The surface this antibody Fv covers is a patch of helices and adjoining loop on an anti-sigma-factor antagonist from Anaeromyxobacter, where hydrophobic side chains lie among charged ones.

Target sequence: MLHLRLEHRNGALVVTPLAARLDAESAVELRTLIAGQAVGRRRVVVSLEHVATMDGSALAALISILKSMDPGAELRLARASPSVRALLARTRLDALFPTFDDEAAALGG

Starting heavy and light chains: VH: EVQLVESGGGLVQPGGSLRLSCAASGFSISNSSIHWVRQAPGKGLEWVAGISLIFGLPYYADSVKGRFTISADTSKNTAYLQMNSLRAEDTAVYYCARDALYLQFGLGYWGQGTLVTVSS VL: DIQMTQSPSSLSASVGDRVTITCRASQDVNIFLAWYQQKPGKAPKLLISWASDLVSGVPSRFSGSGSGTDFTLTISSLQPEDFATYYCQQSLGESDTFGQGTKVEIK

Predicted starting complex, target first:
Amino acid sequence: MLHLRLEHRNGALVVTPLAARLDAESAVELRTLIAGQAVGRRRVVVSLEHVATMDGSALAALISILKSMDPGAELRLARASPSVRALLARTRLDALFPTFDDEAAALGG
Amino acid sequence: EVQLVESGGGLVQPGGSLRLSCAASGFSISNSSIHWVRQAPGKGLEWVAGISLIFGLPYYADSVKGRFTISADTSKNTAYLQMNSLRAEDTAVYYCARDALYLQFGLGYWGQGTLVTVSS
Amino acid sequence: DIQMTQSPSSLSASVGDRVTITCRASQDVNIFLAWYQQKPGKAPKLLISWASDLVSGVPSRFSGSGSGTDFTLTISSLQPEDFATYYCQQSLGESDTFGQGTKVEIK
């Protein structure tokens, strides 16, 4: 079971997965927990503070969440590690998910 | 409209160097990734290098690591491929390409290509 | 590197035929696969993103399916303008890789 911290700030949902790995099992839970909470929101921030690695299933979950959001809504990432940033760049998800050094930056923009 | 124009191709001897340019218009490269893909005569497509200008992260095919360098000058809206230690197998048409737009995956915009011939 | 293997290498078909091209990845690439069409002397054109999403402006006779390691491009009713070579490409691995191509010839 994926443990998440959920916070509501400045009209945005901030989601902080507490797992070090986001893989196929956690991708299902992440999509399930966030998609319902993301309905009608203009901004969702996913903090990757605790996340060391992500796989393709986790990335596909983020895409699915964004596709379920209203047009013009954003899914933003905070605190992505160097290895996660490299993965985002290779999969072209860096252009799809604006990425920030911390949650405050992701909320302020 | 989005356009990519490659230049800098030509004839070069093995061991030589060449710098390709990819001039972009209709968008800012600073918000995208730029890729080089080559095609040897009569052969298929081979990805060579890419750079995320969002993260400033270059990455390379194994066949060119250590010999080629991808870079960009955002003030000129231009990406580059510096090719060193060229070999006959590097002979190809070199395309530059840009990622597709919102909610799409893949190389959505391509230049016309520039020919590089590595021959004694 | 993740190797991408296309089948067949070439095929001949008549206008109106259903054409199926397959692509197999040596490792799981999830949905991070694209399909391209290339006509002689032209740059490739993106047809399908994320394995199954039709790119805007591409005719609806094109479709893609699959995830993981096995992928299919289908042309439901082949048209004369569909004479081309088709490539798959993955971008989940540490480098992008293209399949070797499938040449479609119109009888």

All structures and binding effects here come from computation rather than experiment. Binder residues are marked heavy or light, and numbering is sequential along each chain. Each trial is made from, and compared with, the best design so far, called the reference.

What happens when heavy F105N puts a small amide in place of an aromatic ring in CDR-H3?

Prediction: The variant is predicted to bind more tightly and becomes the reference. Heavy F105 rests against target T91, whereas the asparagine only grazes target T91 and R92. Heavy L107 now packs against target R92, so removing the ring may let the loop settle around that arginine.

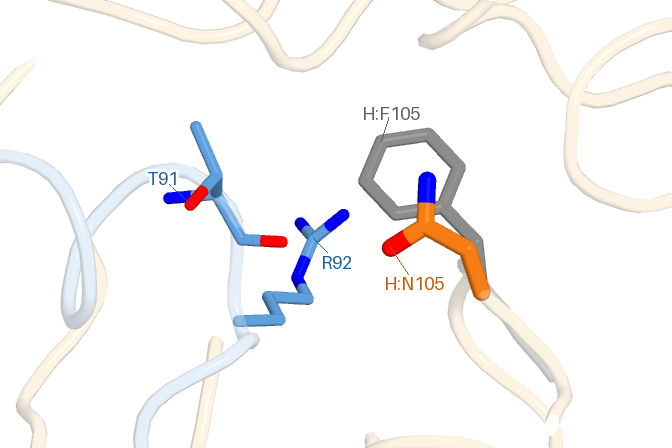
Heavy F105N beside target T91 and R92, with the old side chain gray, the new one orange and target residues blue. These views use one predicted model apiece and draw its polar contacts as dashes; some don't hold up in repeat predictions, and the text doesn't count them.

Does heavy I34M, a hydrophobic exchange in CDR-H1, make a difference?

Prediction: Predicted affinity is about the same, and the reference stays. Neither side chain keeps contact with the target. Heavy Y102 loses its packing against target L96, apparently at little cost.

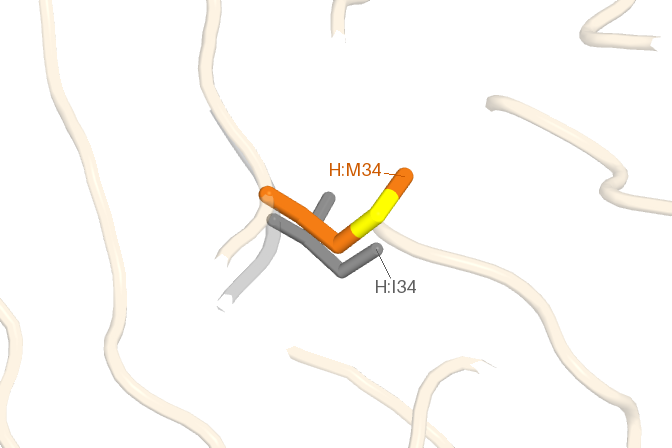
Heavy I34M, with no target residue near enough to draw.

What follows from placing glycines in CDR-H1 and CDR-H3 with heavy N31G/Y102G?

Prediction: Predicted binding is far weaker, and the pair is dropped. In the reference, heavy N31 brushes target A95, and heavy Y102 lies against target L66 and L96. The variant cannot be placed reliably on the target. Glycines may loosen the loops, but this trial cannot assign the loss to either edit.

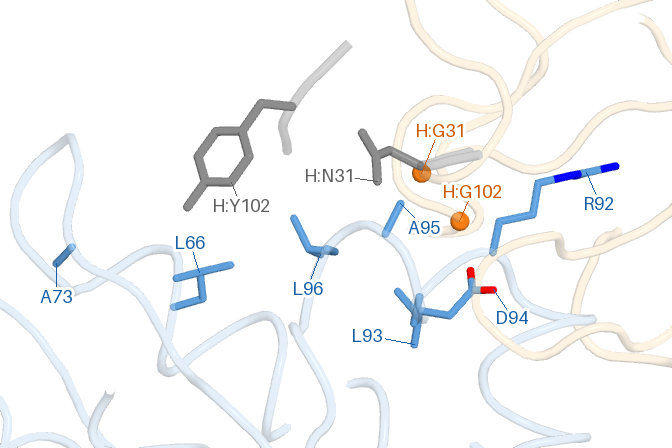
Heavy N31G/Y102G laid onto the reference pose, with target residues including L66, A95 and L96.

And how does heavy N31G fare alone?

Prediction: Computed affinity is essentially unchanged, so the reference stands. Glycine skims target A95 just as asparagine does. The previous loss therefore seems to require heavy Y102G, alone or in that combination.

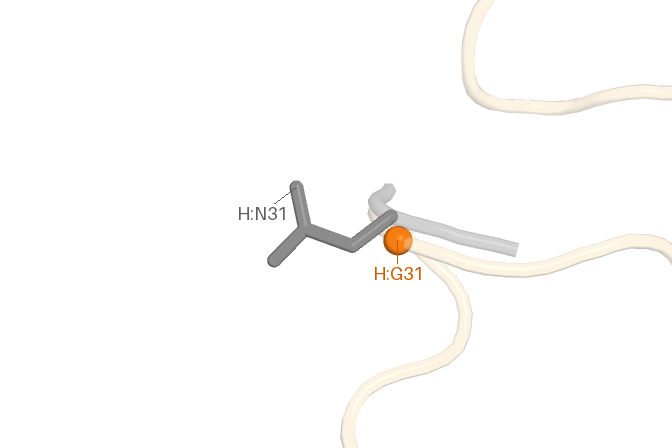
Heavy N31G, with no target residue in drawing range.

How does heavy F55L/L103Y, removing a ring from CDR-H2 and adding one to CDR-H3, affect binding?

Prediction: Predicted affinity decreases, and neither edit is kept. Heavy F55 fits against target R85, L88, D94 and T99; leucine gains target A89 but gives up L88 and T99. Tyrosine at heavy 103 retains the leucine's partners, target L66 and L96, while heavy Y102 slips off L96. The shorter reach at heavy 55 is a plausible cause, though it is not isolated.

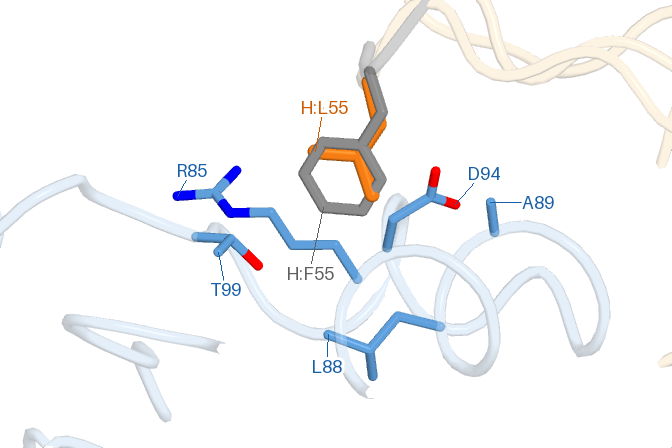
Heavy F55L among target R85, L88, A89, D94 and T99.

What about heavy F55W/Y102L, which enlarges one ring and replaces another with leucine?

Prediction: The pair is computed to be unfavorable and is set aside. Tryptophan meets the same target residues as heavy F55. Leucine at heavy 102 leaves target L66 and L96 and scarcely reaches A95. Heavy Y59 gains a hydrogen bond to the backbone of target R90, but heavy L107 loses target R92. Either edit might be shifting the loops.

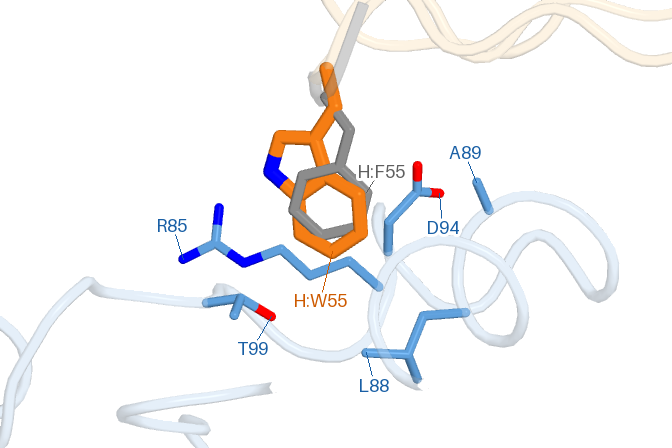
Heavy F55W among target R85, L88, A89, D94 and T99.

Does it matter if heavy Q104V makes a polar CDR-H3 position hydrophobic?

Prediction: The edit is computed to be roughly neutral and is not adopted. Neither glutamine nor valine steadily engages the target, so the added hydrophobicity appears to find no partner there.

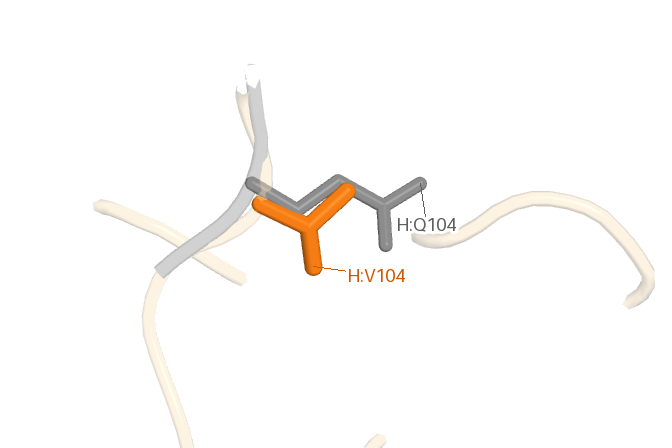
Heavy Q104V, with no target residue close enough to show.

In CDR-L1, what comes of adding a charge and trimming a side chain with light N30E/I31A?

Prediction: Predicted affinity is lower, leaving the reference in place. Glutamate preserves light N30's packing against target G56 and its hydrogen bond to S57, but alanine loses light I31's contact with target A60. Light F32 also leaves target G56, and light W50 trades target L96 for L93. Thinner hydrophobic packing may be responsible, although the charge could contribute.

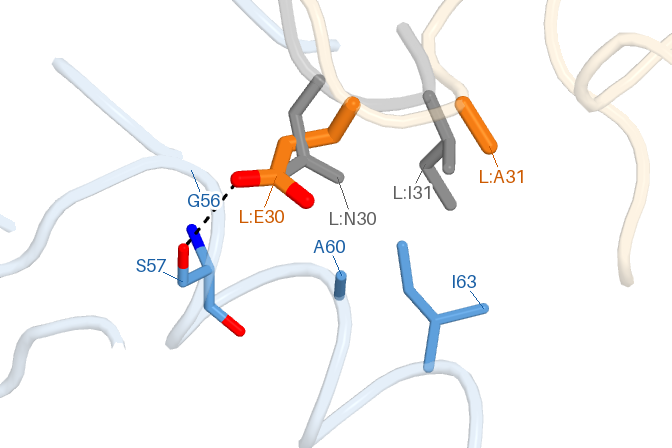
Light N30E/I31A near target G56, S57, A60 and I63.

What does heavy L101I/Y102G do at two neighboring CDR-H3 positions?

Prediction: Predicted affinity increases, and both edits join heavy F105N in the reference. Neither residue at heavy 101 holds onto the target, and glycine reduces the tyrosine's packing against target L66 and L96 to a faint touch on L96.

The contacts shift elsewhere, too. Heavy S33 gains a hydrogen bond to target D94, heavy L57 meets target R85, and heavy L103 reaches target K67. Heavy H35 loses its hydrogen bond to target R92, and heavy S52 leaves target A89. The pair may let the loops reseat. Since heavy Y102G fares so differently alongside heavy N31G, its effect seems to depend on context, and neither edit earns the credit alone.

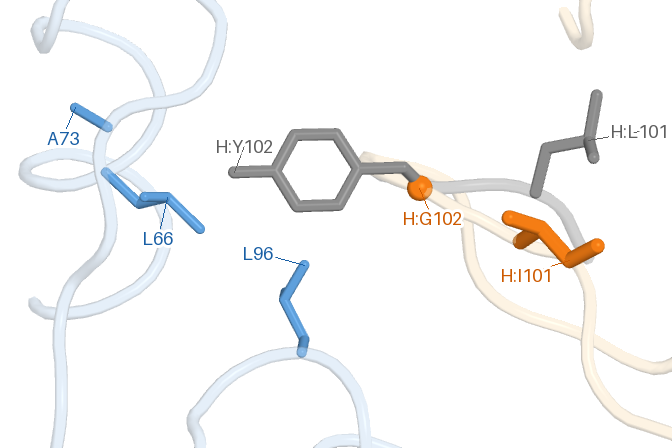
Heavy L101I/Y102G near target L66, A73 and L96.

Is binding affected when light E94L removes a negative charge from CDR-L3?

Prediction: Modelled binding hardly moves, and the reference is retained. Both side chains make only glancing contact with target R90, so the glutamate has no salt bridge there to lose.

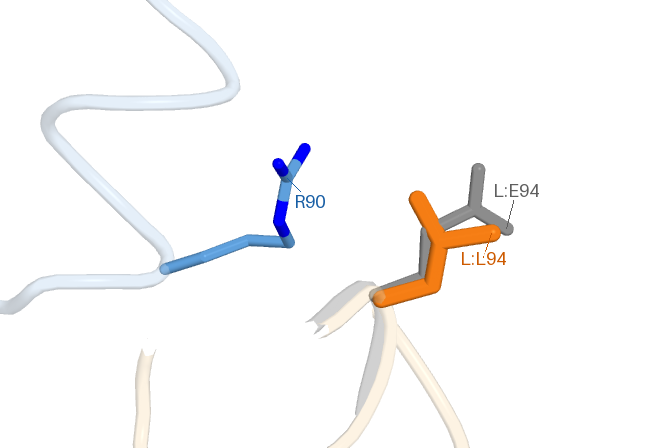
Light E94L beside target R90.

What if heavy F55R brings a positive charge into CDR-H2?

Prediction: This variant is predicted to bind more weakly and is discarded. Arginine still lies against target R85, now with like charges close together, and loses target L88, D94 and T99. Among other shifts, the salt bridge from heavy D99 to target R92 and the hydrogen bond from heavy S33 to target D94 disappear. Repulsion and lost packing probably both count.

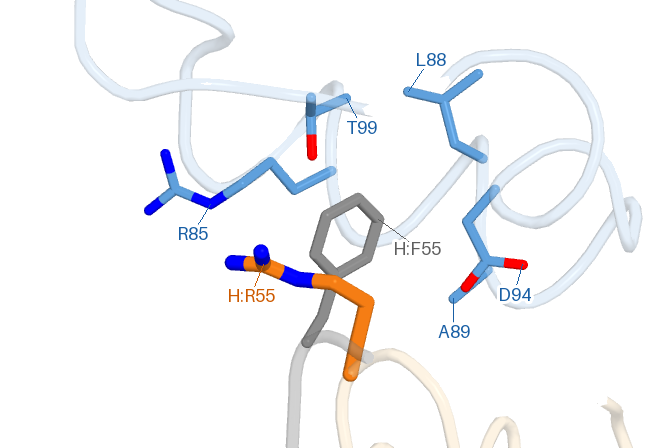
Heavy F55R among target R85, L88, A89, D94 and T99.

How does the interface respond to an extra acid in CDR-H3, heavy G106E?

Prediction: Predicted affinity stays about level, so the edit is not carried forward. Where glycine barely reaches target R92, glutamate forms a salt bridge. However, heavy D99 loses its own bridge to that arginine, suggesting that one acid simply substitutes for another.

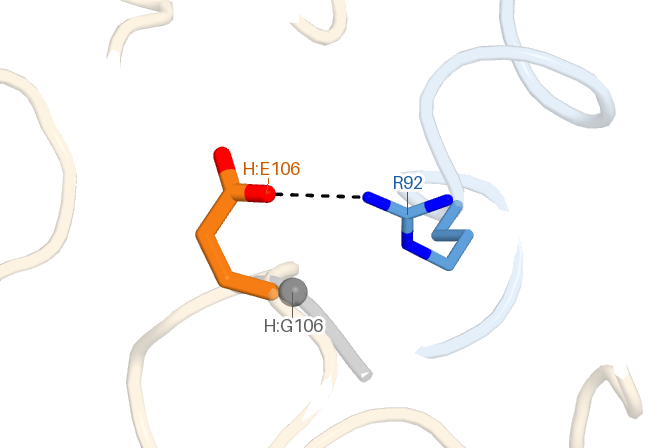
Heavy G106E beside target R92.

What happens with heavy G106D/light W50R, an acid in CDR-H3 and a base in CDR-L2?

Prediction: Predicted affinity is much lower, and the reference holds. The binder adopts a different pose, with the aspartate making no lasting target contact. Light W50 covers target I63, K67 and L96, whereas arginine instead hydrogen-bonds to the backbone of target T91. Losing that broad aromatic face may unseat the binder, but the edits are not tested separately.

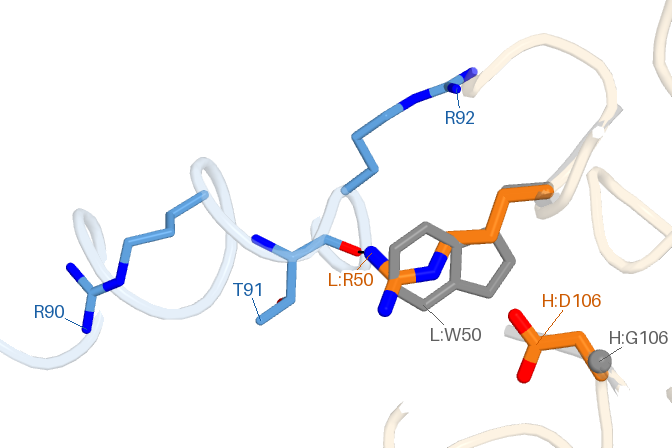
Heavy G106D/light W50R near target R90, T91 and R92, with the old binder laid onto the new pose.

What results from light D53S/L92R, which makes CDR-L2 and CDR-L3 more positive?

Prediction: The combination is computed to be strongly unfavorable and is left behind. Light D53 forms a salt bridge with target K67, while light L92 contacts target G56 and makes a backbone hydrogen bond to target R90. In the variant's altered pose, serine merely grazes target R92, and arginine skims the region around target K67 and D70. Added positive charge plausibly suits this basic surface poorly.

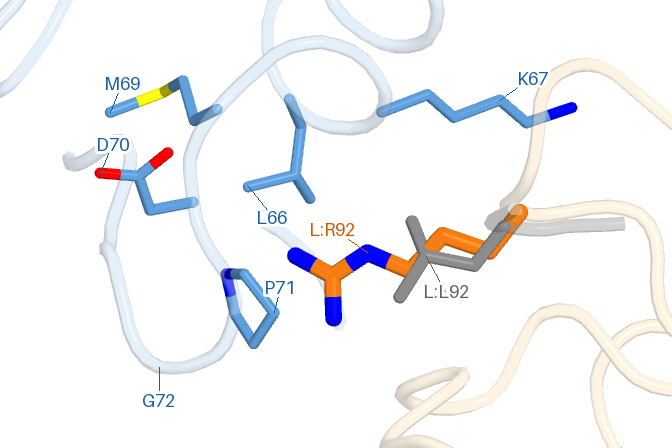
Light L92R near target L66, K67 and M69 through G72, with the old binder laid onto the new pose.

How does light D96W fare, exchanging a CDR-L3 acid for a large ring?

Prediction: Predicted binding is much weaker, and the aspartate stays. Light D96 forms a salt bridge with target R92; tryptophan finds no stable target contact. Heavy S33, F55 and L57 also lose target D94, L88 and R85, respectively. The missing bridge probably matters, and the added bulk may disturb the heavy chain.

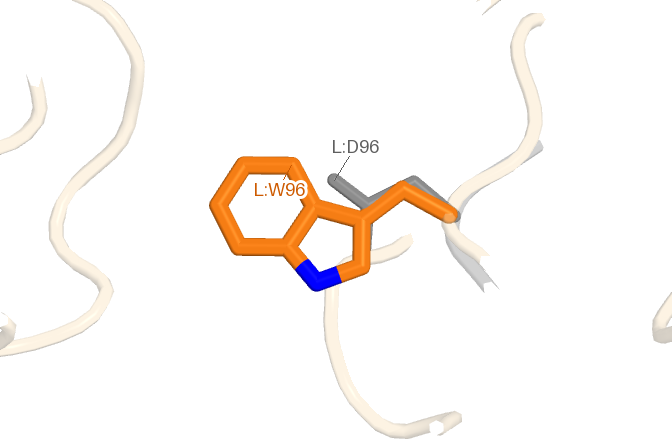
Light D96W, with the old binder laid onto the new pose and no target residue near enough to draw.

The best design overall carries heavy L101I/Y102G/F105N. Its predicted affinity is far higher than that of the starting design, and its interface is modelled with confidence.

Final sequence: VH: EVQLVESGGGLVQPGGSLRLSCAASGFSISNSSIHWVRQAPGKGLEWVAGISLIFGLPYYADSVKGRFTISADTSKNTAYLQMNSLRAEDTAVYYCARDAIGLQNGLGYWGQGTLVTVSS VL: DIQMTQSPSSLSASVGDRVTITCRASQDVNIFLAWYQQKPGKAPKLLISWASDLVSGVPSRFSGSGSGTDFTLTISSLQPEDFATYYCQQSLGESDTFGQGTKVEIK

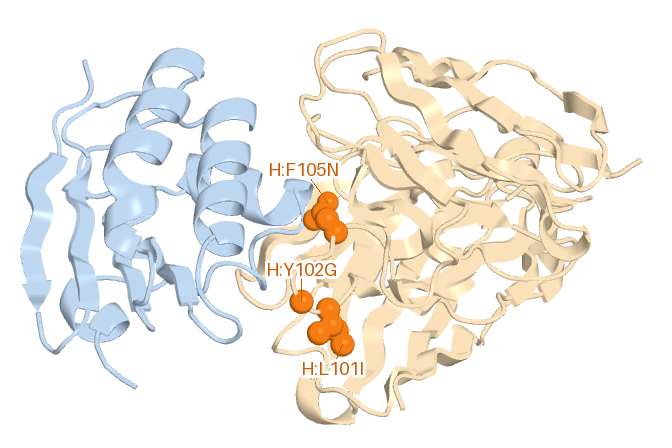
The final complex, with the target pale blue, the binder pale orange and the side chains of heavy L101I/Y102G/F105N as orange spheres.

What, then, does this target want? The predictions favor acids at light 96 and heavy 99 around target R92, with heavy L107 packed alongside. At heavy 105 they prefer asparagine to phenylalanine, and in the final model it hydrogen-bonds to the backbone of target T91 and R92. Heavy S33 and S52 offer small hydroxyl side chains to target D94. Glycine at heavy 102 is favored together with heavy I101, but not in the pairing with heavy G31.

Around this polar center, the favored design keeps heavy F55 against target R85, L88 and T99, light F32 and W50 over target I63, and aliphatic side chains at light 31, light 92 and heavy 103, with light D53 facing target K67. The predictions argue against replacing the packing residues with arginine or trading light D96 for bulk, and they show no gain from another acid at heavy 106 or from the single edits that stay at the margins of the interface.